Target, a bacterial SET domain-containing protein: MLLIDTYVGPSAIEGVGVFAAEPIRAGQMIYRFAPEFDRLIALAELDSLPESIRRFVDRYTYPYPGKPDVLVLDADNGRHMNHSLTPNTDFRDSVYGYAIADIAPGEEITCNYSEFEPGFEMMPSLVAAHARANGSDPSHAG

Starting design, a 65-residue helical minibinder: GLNMSEREELRREMAKVHEEYLRTGDAEVLMHKMSRLGVKYALTGEETIAEVEYVMRKHDEEARQ

In silico complex, binder last:
């Protein structure tokens, strides 16, 4: 649950992003997991869900700390927060998020997804290297 | 660390995620689901990437046969 006013809109990073609707100060807590508001989804529940809902959950959740079989779905704009290697937030305590710089209204709020999904930041390079190897394979050109 | 049974199960789960990616082209979902499998099996980021690389390479080798 975001603790500050935000809006969603087109992102220079990708797709939709989350933007500050008010000034945010460095060190300010801007996020907490809210059990009264956010949804916990057990991995065992996913197989019983419709395909479209499973794809939604696959995209918009993160693992709950200390319970790897449980995902968190943010109930608000927080689910749309984009990944950056140079974020303006700190989510190393993944149920709490803090601004690490002053964020002006209209600036995109970002986090480093590898702070709660280790290895995420290395995956783009791996996917790109795999795509280049397959793109040069004549057996798949055809 | 993972025992052989756990590692085999992880690799089967990752193979399913990789096949989904090949059908959908959704790299972001691939990245999320592979990382979450690493979390599920208590792997580091580096260990997770090594397993993903193994699964993707194995698939490519099998596809050429």
């Amino acid at each position: 649950m975001l603790l500050i006013d935000t809006y969603v809109g087109p992102s220079a990073i990708e797709g939709v992003g989350v933007f500050a609707a008010e000034p945010i100060r460095a060190g300010q807590m801007i996020y907490r997991f809210a059990p009264e508001f956010d949804r916990l989804i057990a991995l065992a529940e996913l197989d019983s869900l419709p395909e479209s809902i499973r794809r939604f959950v696959d995209r918009y959740t993160y693992p709950y700390p200390g319970k790897p079989d449980v995902l968190v779905l943010d109930a608000d704009n927080g689910r749309h927060m984009n990944h950056s290697l140079t974020p303006n937030t700190d989510f190393r305590d993944s149920v709490y998020g803090y601004a690490i710089a002053d964020i002006a209204p209209g600036e995109e709020i970002t986090c480093n997804y590898s702070e709660f999904e280790p290895g995420f930041e290395m995956m783009p390079s791996l996917v790109a290297a795999h795509a280049r190897a397959n793109g040069s394979d004549p057996s798949h050109a055809g | 660390g993972l025992n052989m049974s756990e590692r085999e199960e992880l690799r089967r789960e990752m193979a399913k995620v990789h096949e989904e990616y090949l059908r959908t082209g959704d790299a972001e979902v691939l990245m999320h689901k592979m990382s979450r499998l690493g979390v599920k099996y208590a792997l580091t980021g580096e260990e997770t990437i090594a397993e993903v690389e193994y699964v993707m390479r194995k698939h490519d080798e099998e596809a050429r046969q």

The site had a charged region, formed by target Asp58, Arg59 and Glu117, and a largely nonpolar stretch that included target Phe120, Met122, Met123, Pro124 and Leu126. Helix 2 of the binder touched both, while helix 3 lay along the nonpolar stretch and reached target His130. All structures and effects on binding were computed rather than measured, and may be in error. Each mutant was made from, and compared with, the best design up to that point, called the parent sequence.

## Mutant 1

With Met31→Leu/Ile49→Arg, the binder was predicted to bind the target far less readily. Binder Met31, in helix 2, had rested against target Phe120, Met123 and Pro124, and binder Ile49, in helix 3, against target Gly119, Met122, Met123 and Leu126. The mutant could not be placed reliably. Burying a charge on this nonpolar surface may have been costly, although the two changes were not separated.

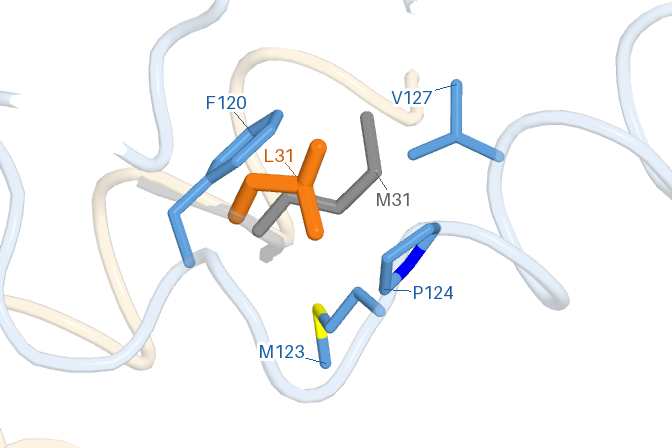
Met31→Leu beside target Phe120, Met123 and Pro124, with the old side chain in gray, the new one in orange and target residues in blue. Here and below, any dashes link polar atoms that lie close in one sampled model; the text goes by what most predictions agree on, which may be fewer bonds.

## Mutant 2

The Ser35→Ala mutant was predicted to be a stronger binder than the parent sequence. Both side chains sat against target Glu117 from helix 2, so no new contact explained the gain. Alanine favors helices and has no hydroxyl to strip of water on binding, and either property may have helped. The change was carried forward.

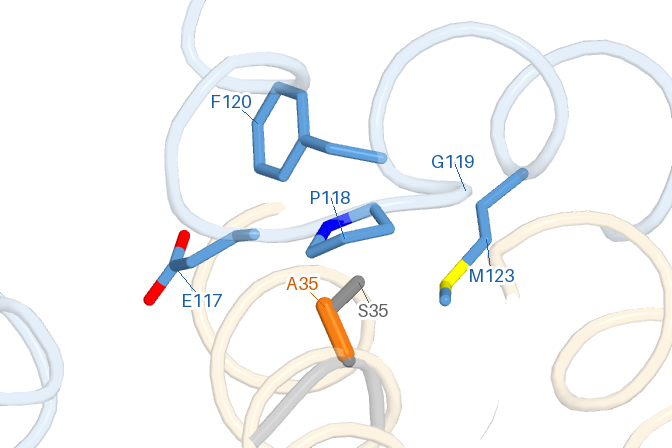
Ser35→Ala with target Glu117, Pro118, Gly119 and Phe120.

## Mutant 3

In the Glu28→Arg/His32→Lys mutant, the binder's modelled hold on the target was weaker. In helix 2, Arg28 replaced a salt bridge to target Arg59 with a like-charge pairing, but hydrogen-bonded to target Tyr113. Binder Lys32 formed a salt bridge with target Glu117, where histidine had made a hydrogen bond. Elsewhere, binder Arg36 and Val39 lost their packing against target Pro63, as did binder Asp60 against target His130. These mixed effects gave no clear explanation.

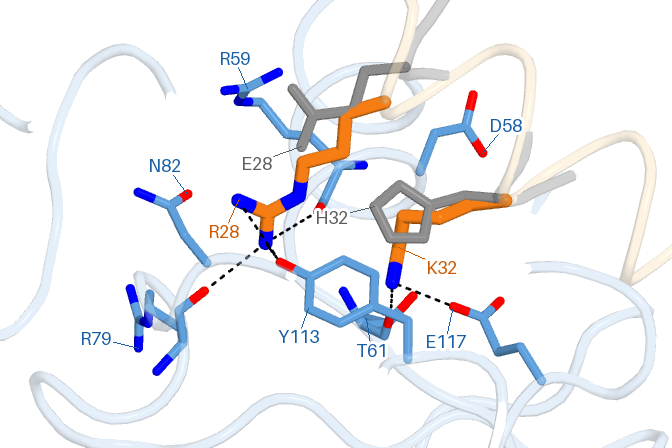
Glu28→Arg/His32→Lys among target Arg59, Thr61, Tyr113 and Glu117.

## Mutant 4

Asp26→Glu/Lys33→Gly/Val39→Pro greatly weakened predicted affinity for the target, and no dependable complex emerged. In the parent sequence, loop residue Asp26 and helix 2 residue Lys33 had formed salt bridges with target Arg59 and Asp58, respectively, while binder Val39 touched target Pro63 and Pro68. Glycine and proline both tend to destabilize helices, so helix 2 itself may have suffered.

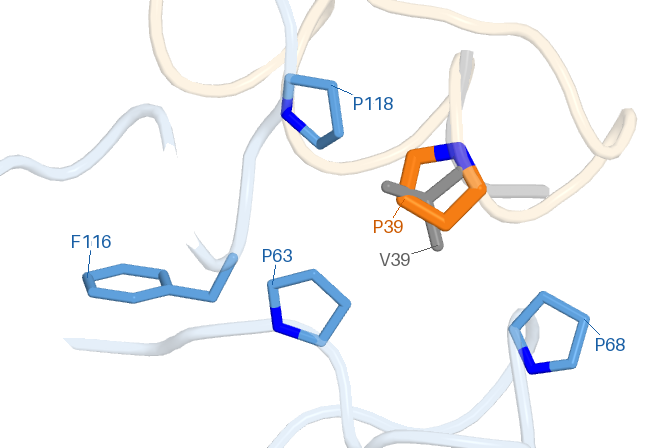
Val39→Pro, laid onto the parent sequence's pose, near target Pro63, Pro68 and Pro118.

## Mutant 5

For Glu28→Arg/Lys40→Arg/Ile49→Val, computed target binding was enhanced. Binder Arg28 turned a like-charge approach to target Glu14 into a salt bridge and hydrogen-bonded to target Tyr113, despite lying near target Arg59. In helix 2, Arg40 settled against target Leu43 and Pro68, which lysine had only grazed. Binder Val49 kept isoleucine's contacts except for target Leu126. No single change could be credited, and all three were carried forward.

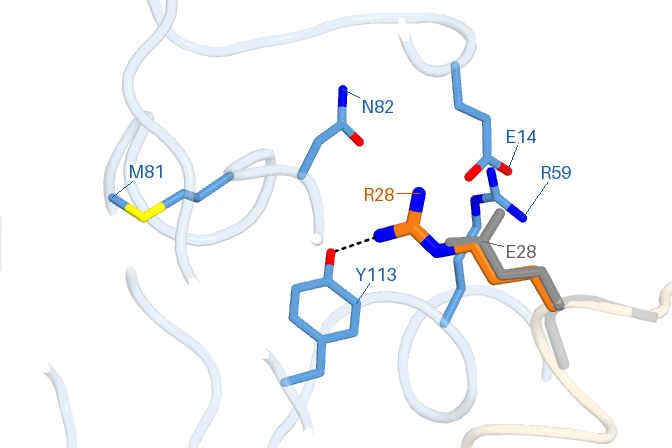
Glu28→Arg with target Glu14, Arg59, Asn82 and Tyr113.

## Mutant 6

With Met31→Ile, the binder was expected to bind less readily. Isoleucine still met target Phe120, Met123 and Pro124 and added Val127, and binder Thr48 gained contact with target Met123. Lost contacts therefore did not explain the result. Flexible, unbranched methionine may have fitted this surface, and its own helix, better than a β-branched side chain.

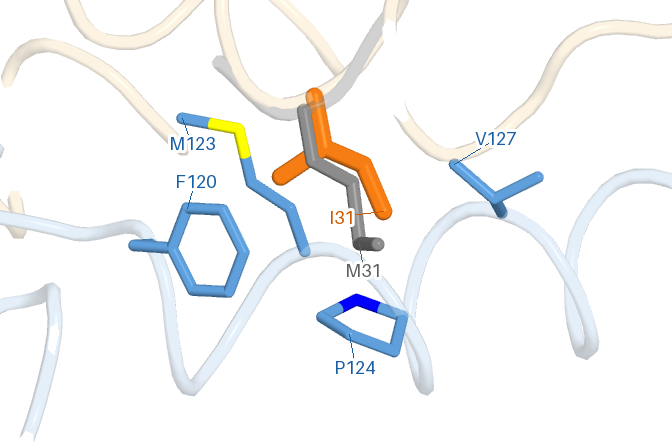
Met31→Ile beside target Phe120, Met123, Pro124 and Val127.

## Mutant 7

The Asp26→Pro/Ala35→Ile mutant was a far weaker predicted binder than the parent sequence, with no well-defined placement. Proline removed the binder loop's charge partner for target Arg59, and isoleucine added bulk where alanine had lain against target Glu117. Either could have been responsible.

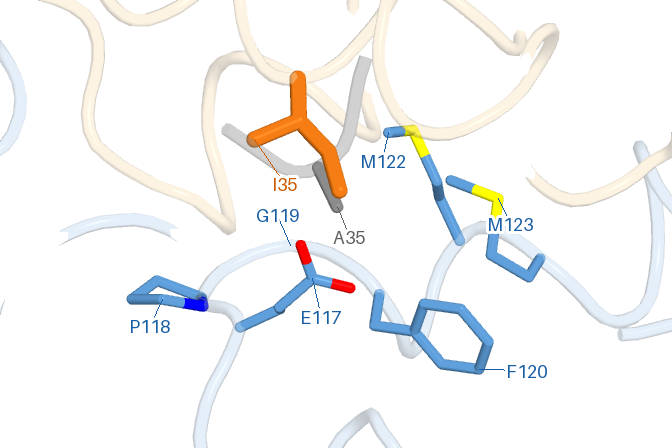
Ala35→Ile with target Glu117, Gly119, Phe120 and Met123.

## Mutant 8

In the Ala27→Trp/Glu46→Tyr/Asp60→Tyr mutant, the computed hold on the target was weaker. Binder Ala27 had brushed target Val127 and binder Glu46 had leaned on target Met122, but neither aromatic replacement found a lasting partner. In helix 3, Tyr60 lost aspartate's hydrogen bond to target His130 and only skimmed that residue and Asn134. Larger side chains thus added no firm packing at these positions.

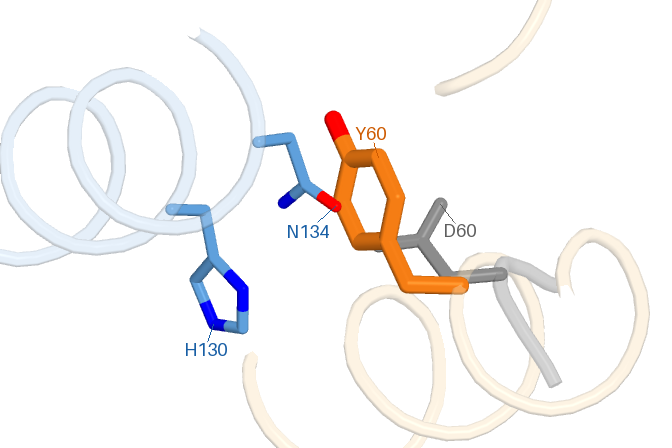
Asp60→Tyr near target His130 and Asn134.

## Mutant 9

Asp60→Arg left predicted affinity about as it was. The binder gave up its hydrogen bond and packing with target His130 at this position and touched target Asn134 instead. Tolerance of a charge reversal suggested that the position contributed little, or that the contacts offset each other. The parent sequence kept Asp60.

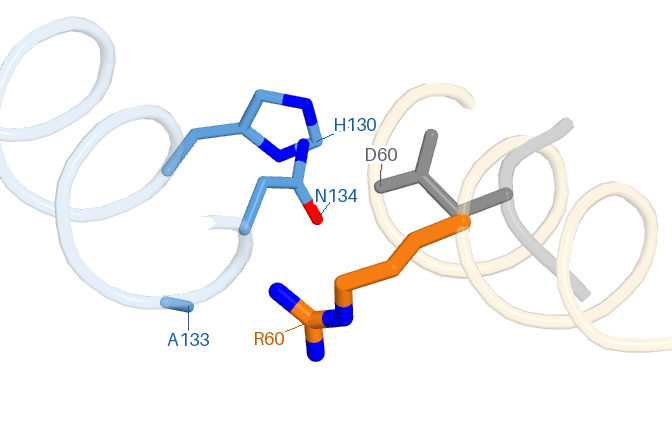
Asp60→Arg near target His130, Ala133 and Asn134.

## Mutant 10

For His18→Gln/Arg36→Asp, modelled binding was sharply diminished, and the binder's position became uncertain. His18, in binder helix 1, had made only glancing contact with target His130. Binder Arg36, in helix 2, had hydrogen-bonded to the backbone of target Asp58 and Thr61 and formed a salt bridge with target Glu117. A short, acidic replacement in this network was the likelier cause, though it was not tested alone.

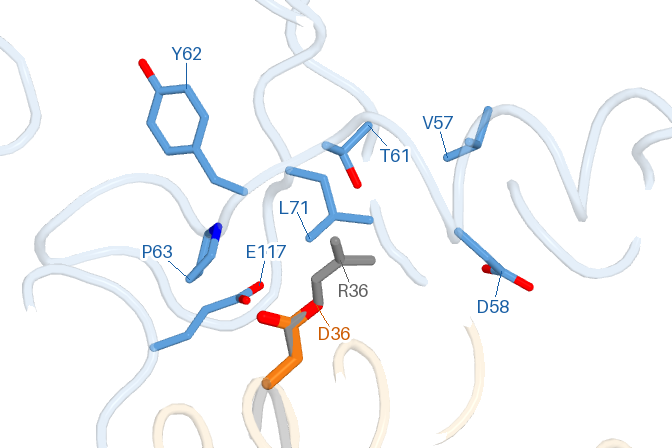
Arg36→Asp, laid onto the parent sequence's pose, with target Asp58, Thr61 and Glu117.

## Mutant 11

Carrying Arg28→His/Arg40→Asn, the binder was predicted to engage the target less readily. Binder His28 made a hydrogen bond to target Glu14 in place of the salt bridge and no longer bonded to target Tyr113. Binder Asn40 scarcely reached target Leu43 and Pro68, and binder Val49 lost contact with target Met123. The shorter side chains may have lacked the necessary reach.

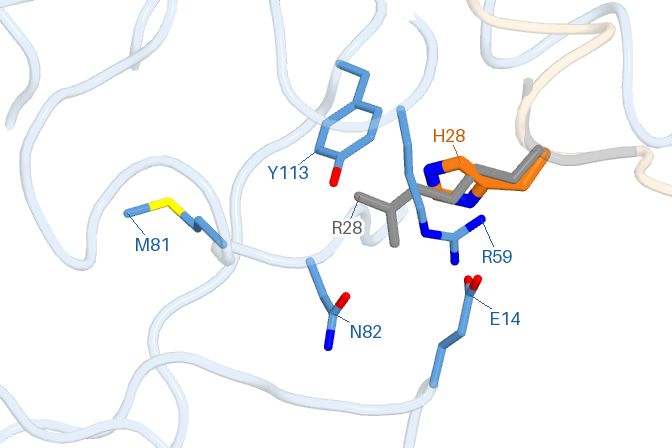
Arg28→His with target Glu14, Arg59 and Tyr113.

## Mutant 12

The His32→Lys/Val39→Leu mutant was modelled as a stronger binder than the parent sequence. Binder Lys32 kept the packing against target Tyr113 and Phe120, formed a salt bridge with target Glu117 and hydrogen-bonded to the target backbone at Thr61. Binder Leu39 touched target Pro63, Pro68 and Pro118, whereas valine in this background had met only Pro63. Both changes were carried forward. Arg28 and Lys32 had fared worse together in mutant 3, so their value may have depended on the accompanying changes.

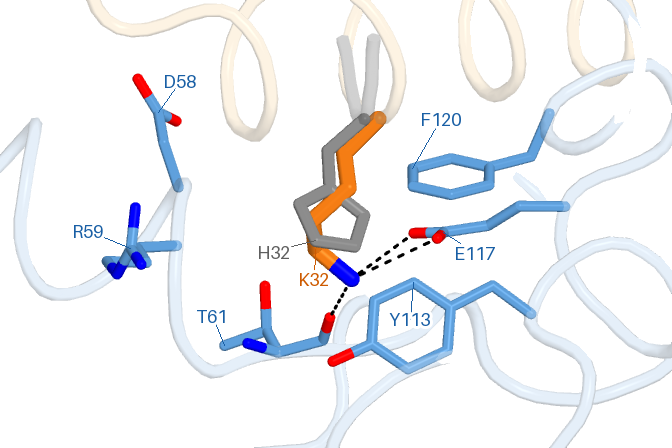
His32→Lys among target Thr61, Tyr113, Glu117 and Phe120.

## Mutant 13

In the Ala35→Phe mutant, the predicted hold on the target was far weaker, and no credible binding arrangement was found. Binder Ala35 had sat directly against target Glu117. Because this change was made alone, it gave good grounds to infer that an aromatic ring had no room there.

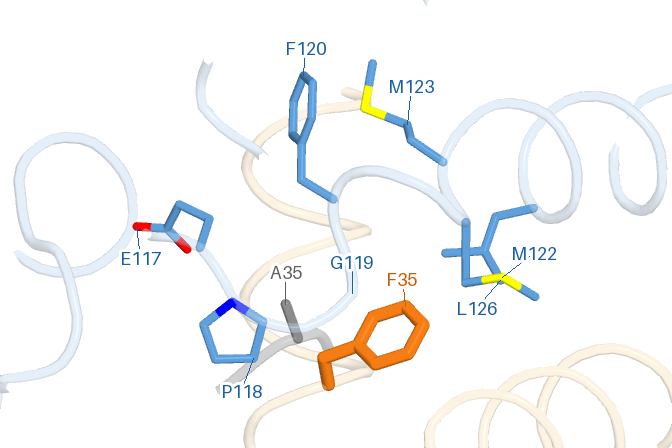
Ala35→Phe with target Glu117, Gly119, Phe120 and Met123.

## Mutant 14

Lys32→Arg/Lys33→Ser/Arg36→Pro severely weakened computed affinity and left the complex undefined. Binder Lys32 and Arg36 had both paired with target Glu117, and binder Lys33 with target Asp58. Serine and proline could not supply such salt bridges, and proline may also have distorted helix 2. The effect of Arg32 could not be judged separately.

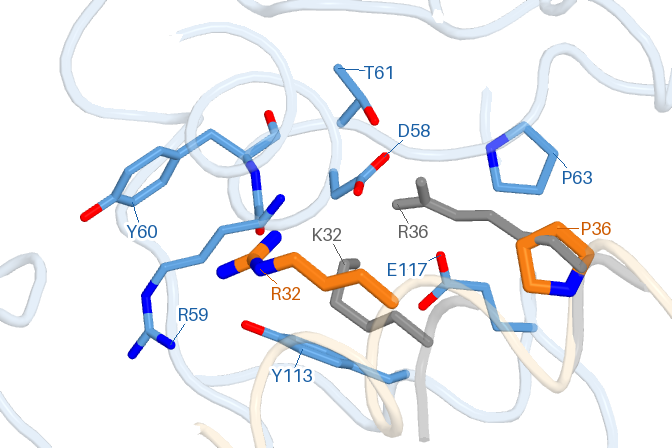
Lys32→Arg/Arg36→Pro, laid onto the parent sequence's pose, with target Asp58, Thr61 and Glu117.

## Mutant 15

For Met31→Gln/Ala35→Leu, expected binding was greatly diminished. The polar binder Gln31 lost contact with target Pro124, while binder Leu35 met target Gly119, Phe120 and Met123 instead of Glu117. Binder Lys32 no longer packed against target Glu117 or Phe120, nor binder Arg40 against target Pro68. This was consistent with bulk at position 35 displacing helix 2, though glutamine may have contributed.

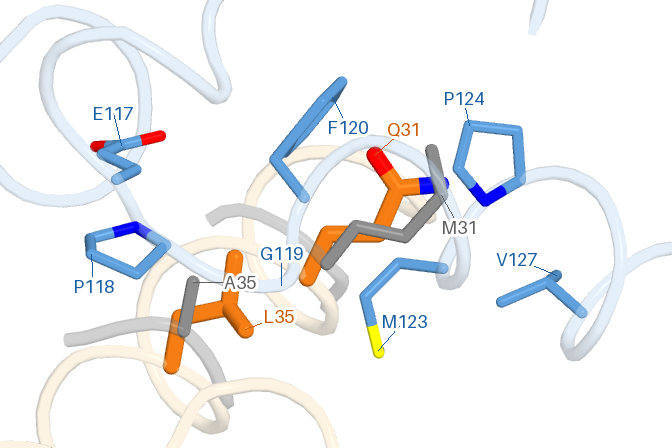
Met31→Gln/Ala35→Leu beside target Glu117, Phe120, Met123 and Pro124.

## Mutant 16

With Lys33→Arg/Arg40→Tyr/Gly45→Asn, the binder was predicted to bind far less readily. Binder Arg33 kept the salt bridge to target Asp58 and added one to Glu51, and Asn45, in helix 3, hydrogen-bonded to the target backbone at Gly119. However, binder Tyr40 lost hold of target Leu43 and Pro68, and binder Lys32 lost its salt bridge to target Glu117. The new polar contacts apparently did not compensate.

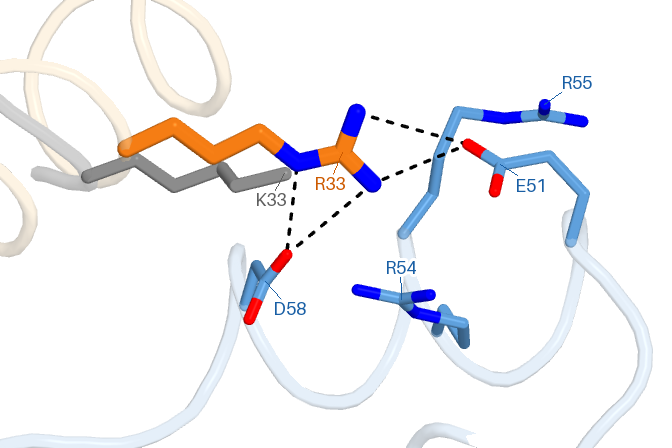
Lys33→Arg near target Glu51, Arg55 and Asp58.

## Mutant 17

The Lys32→Val/Glu53→Asp mutant was computed to be a far weaker binder than the parent sequence. Of lysine's partners, binder Val32 retained only target Phe120. In helix 3, Asp53 stayed against target Leu126 and gained a hydrogen bond to target His130, but binder Met56 lost contact with target Leu126. Removing lysine's bonds to target Glu117 and Thr61 was a plausible cause, although it was not isolated.

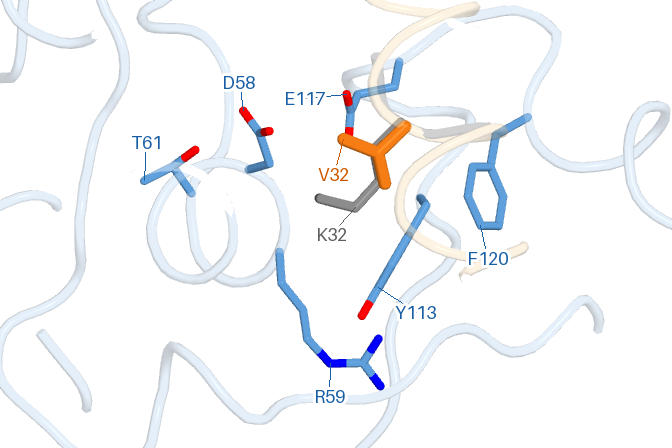
Lys32→Val among target Thr61, Tyr113, Glu117 and Phe120.

## Final design and target preferences

The best design was mutant 12, which carried Glu28→Arg/His32→Lys/Ser35→Ala/Val39→Leu/Lys40→Arg/Ile49→Val and was predicted to bind far better than the starting design.

Final sequence: GLNMSEREELRREMAKVHEEYLRTGDARVLMKKMARLGLRYALTGEETVAEVEYVMRKHDEEARQ

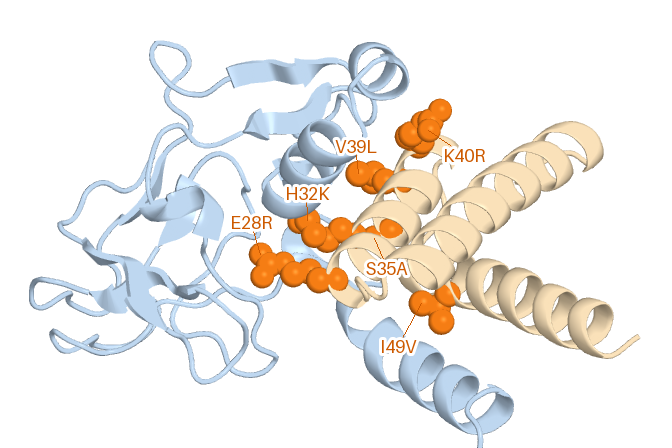
The final complex, with the target in pale blue, the binder in pale orange and side chains that differ from the start as orange spheres.

The predictions favored an interface carried by binder helix 2, with long, basic side chains reaching the target's acidic groups: Arg28 to Glu14, Lys33 to Asp58, and both Lys32 and Arg36 to Glu117. They favored a small residue at binder position 35, where alanine did best, and methionine at position 31 against target Phe120, Met123 and Pro124. Those two preferences rested on single changes, whereas the others were inferred from combinations. Binder Leu39 and Arg40 covered the surface around target Pro68, and Val49, Val52 and Met56 of helix 3 supplied nonpolar packing from target Gly119 to His130. Binder position 60 accepted either charge.

The predictions disfavored mutants with bulk at binder position 35, proline or glycine within helix 2, shortened replacements for its basic residues, or polar groups at positions 31 and 49. Added contacts alone did not ensure better predicted binding, particularly when those around target Glu117 were lost.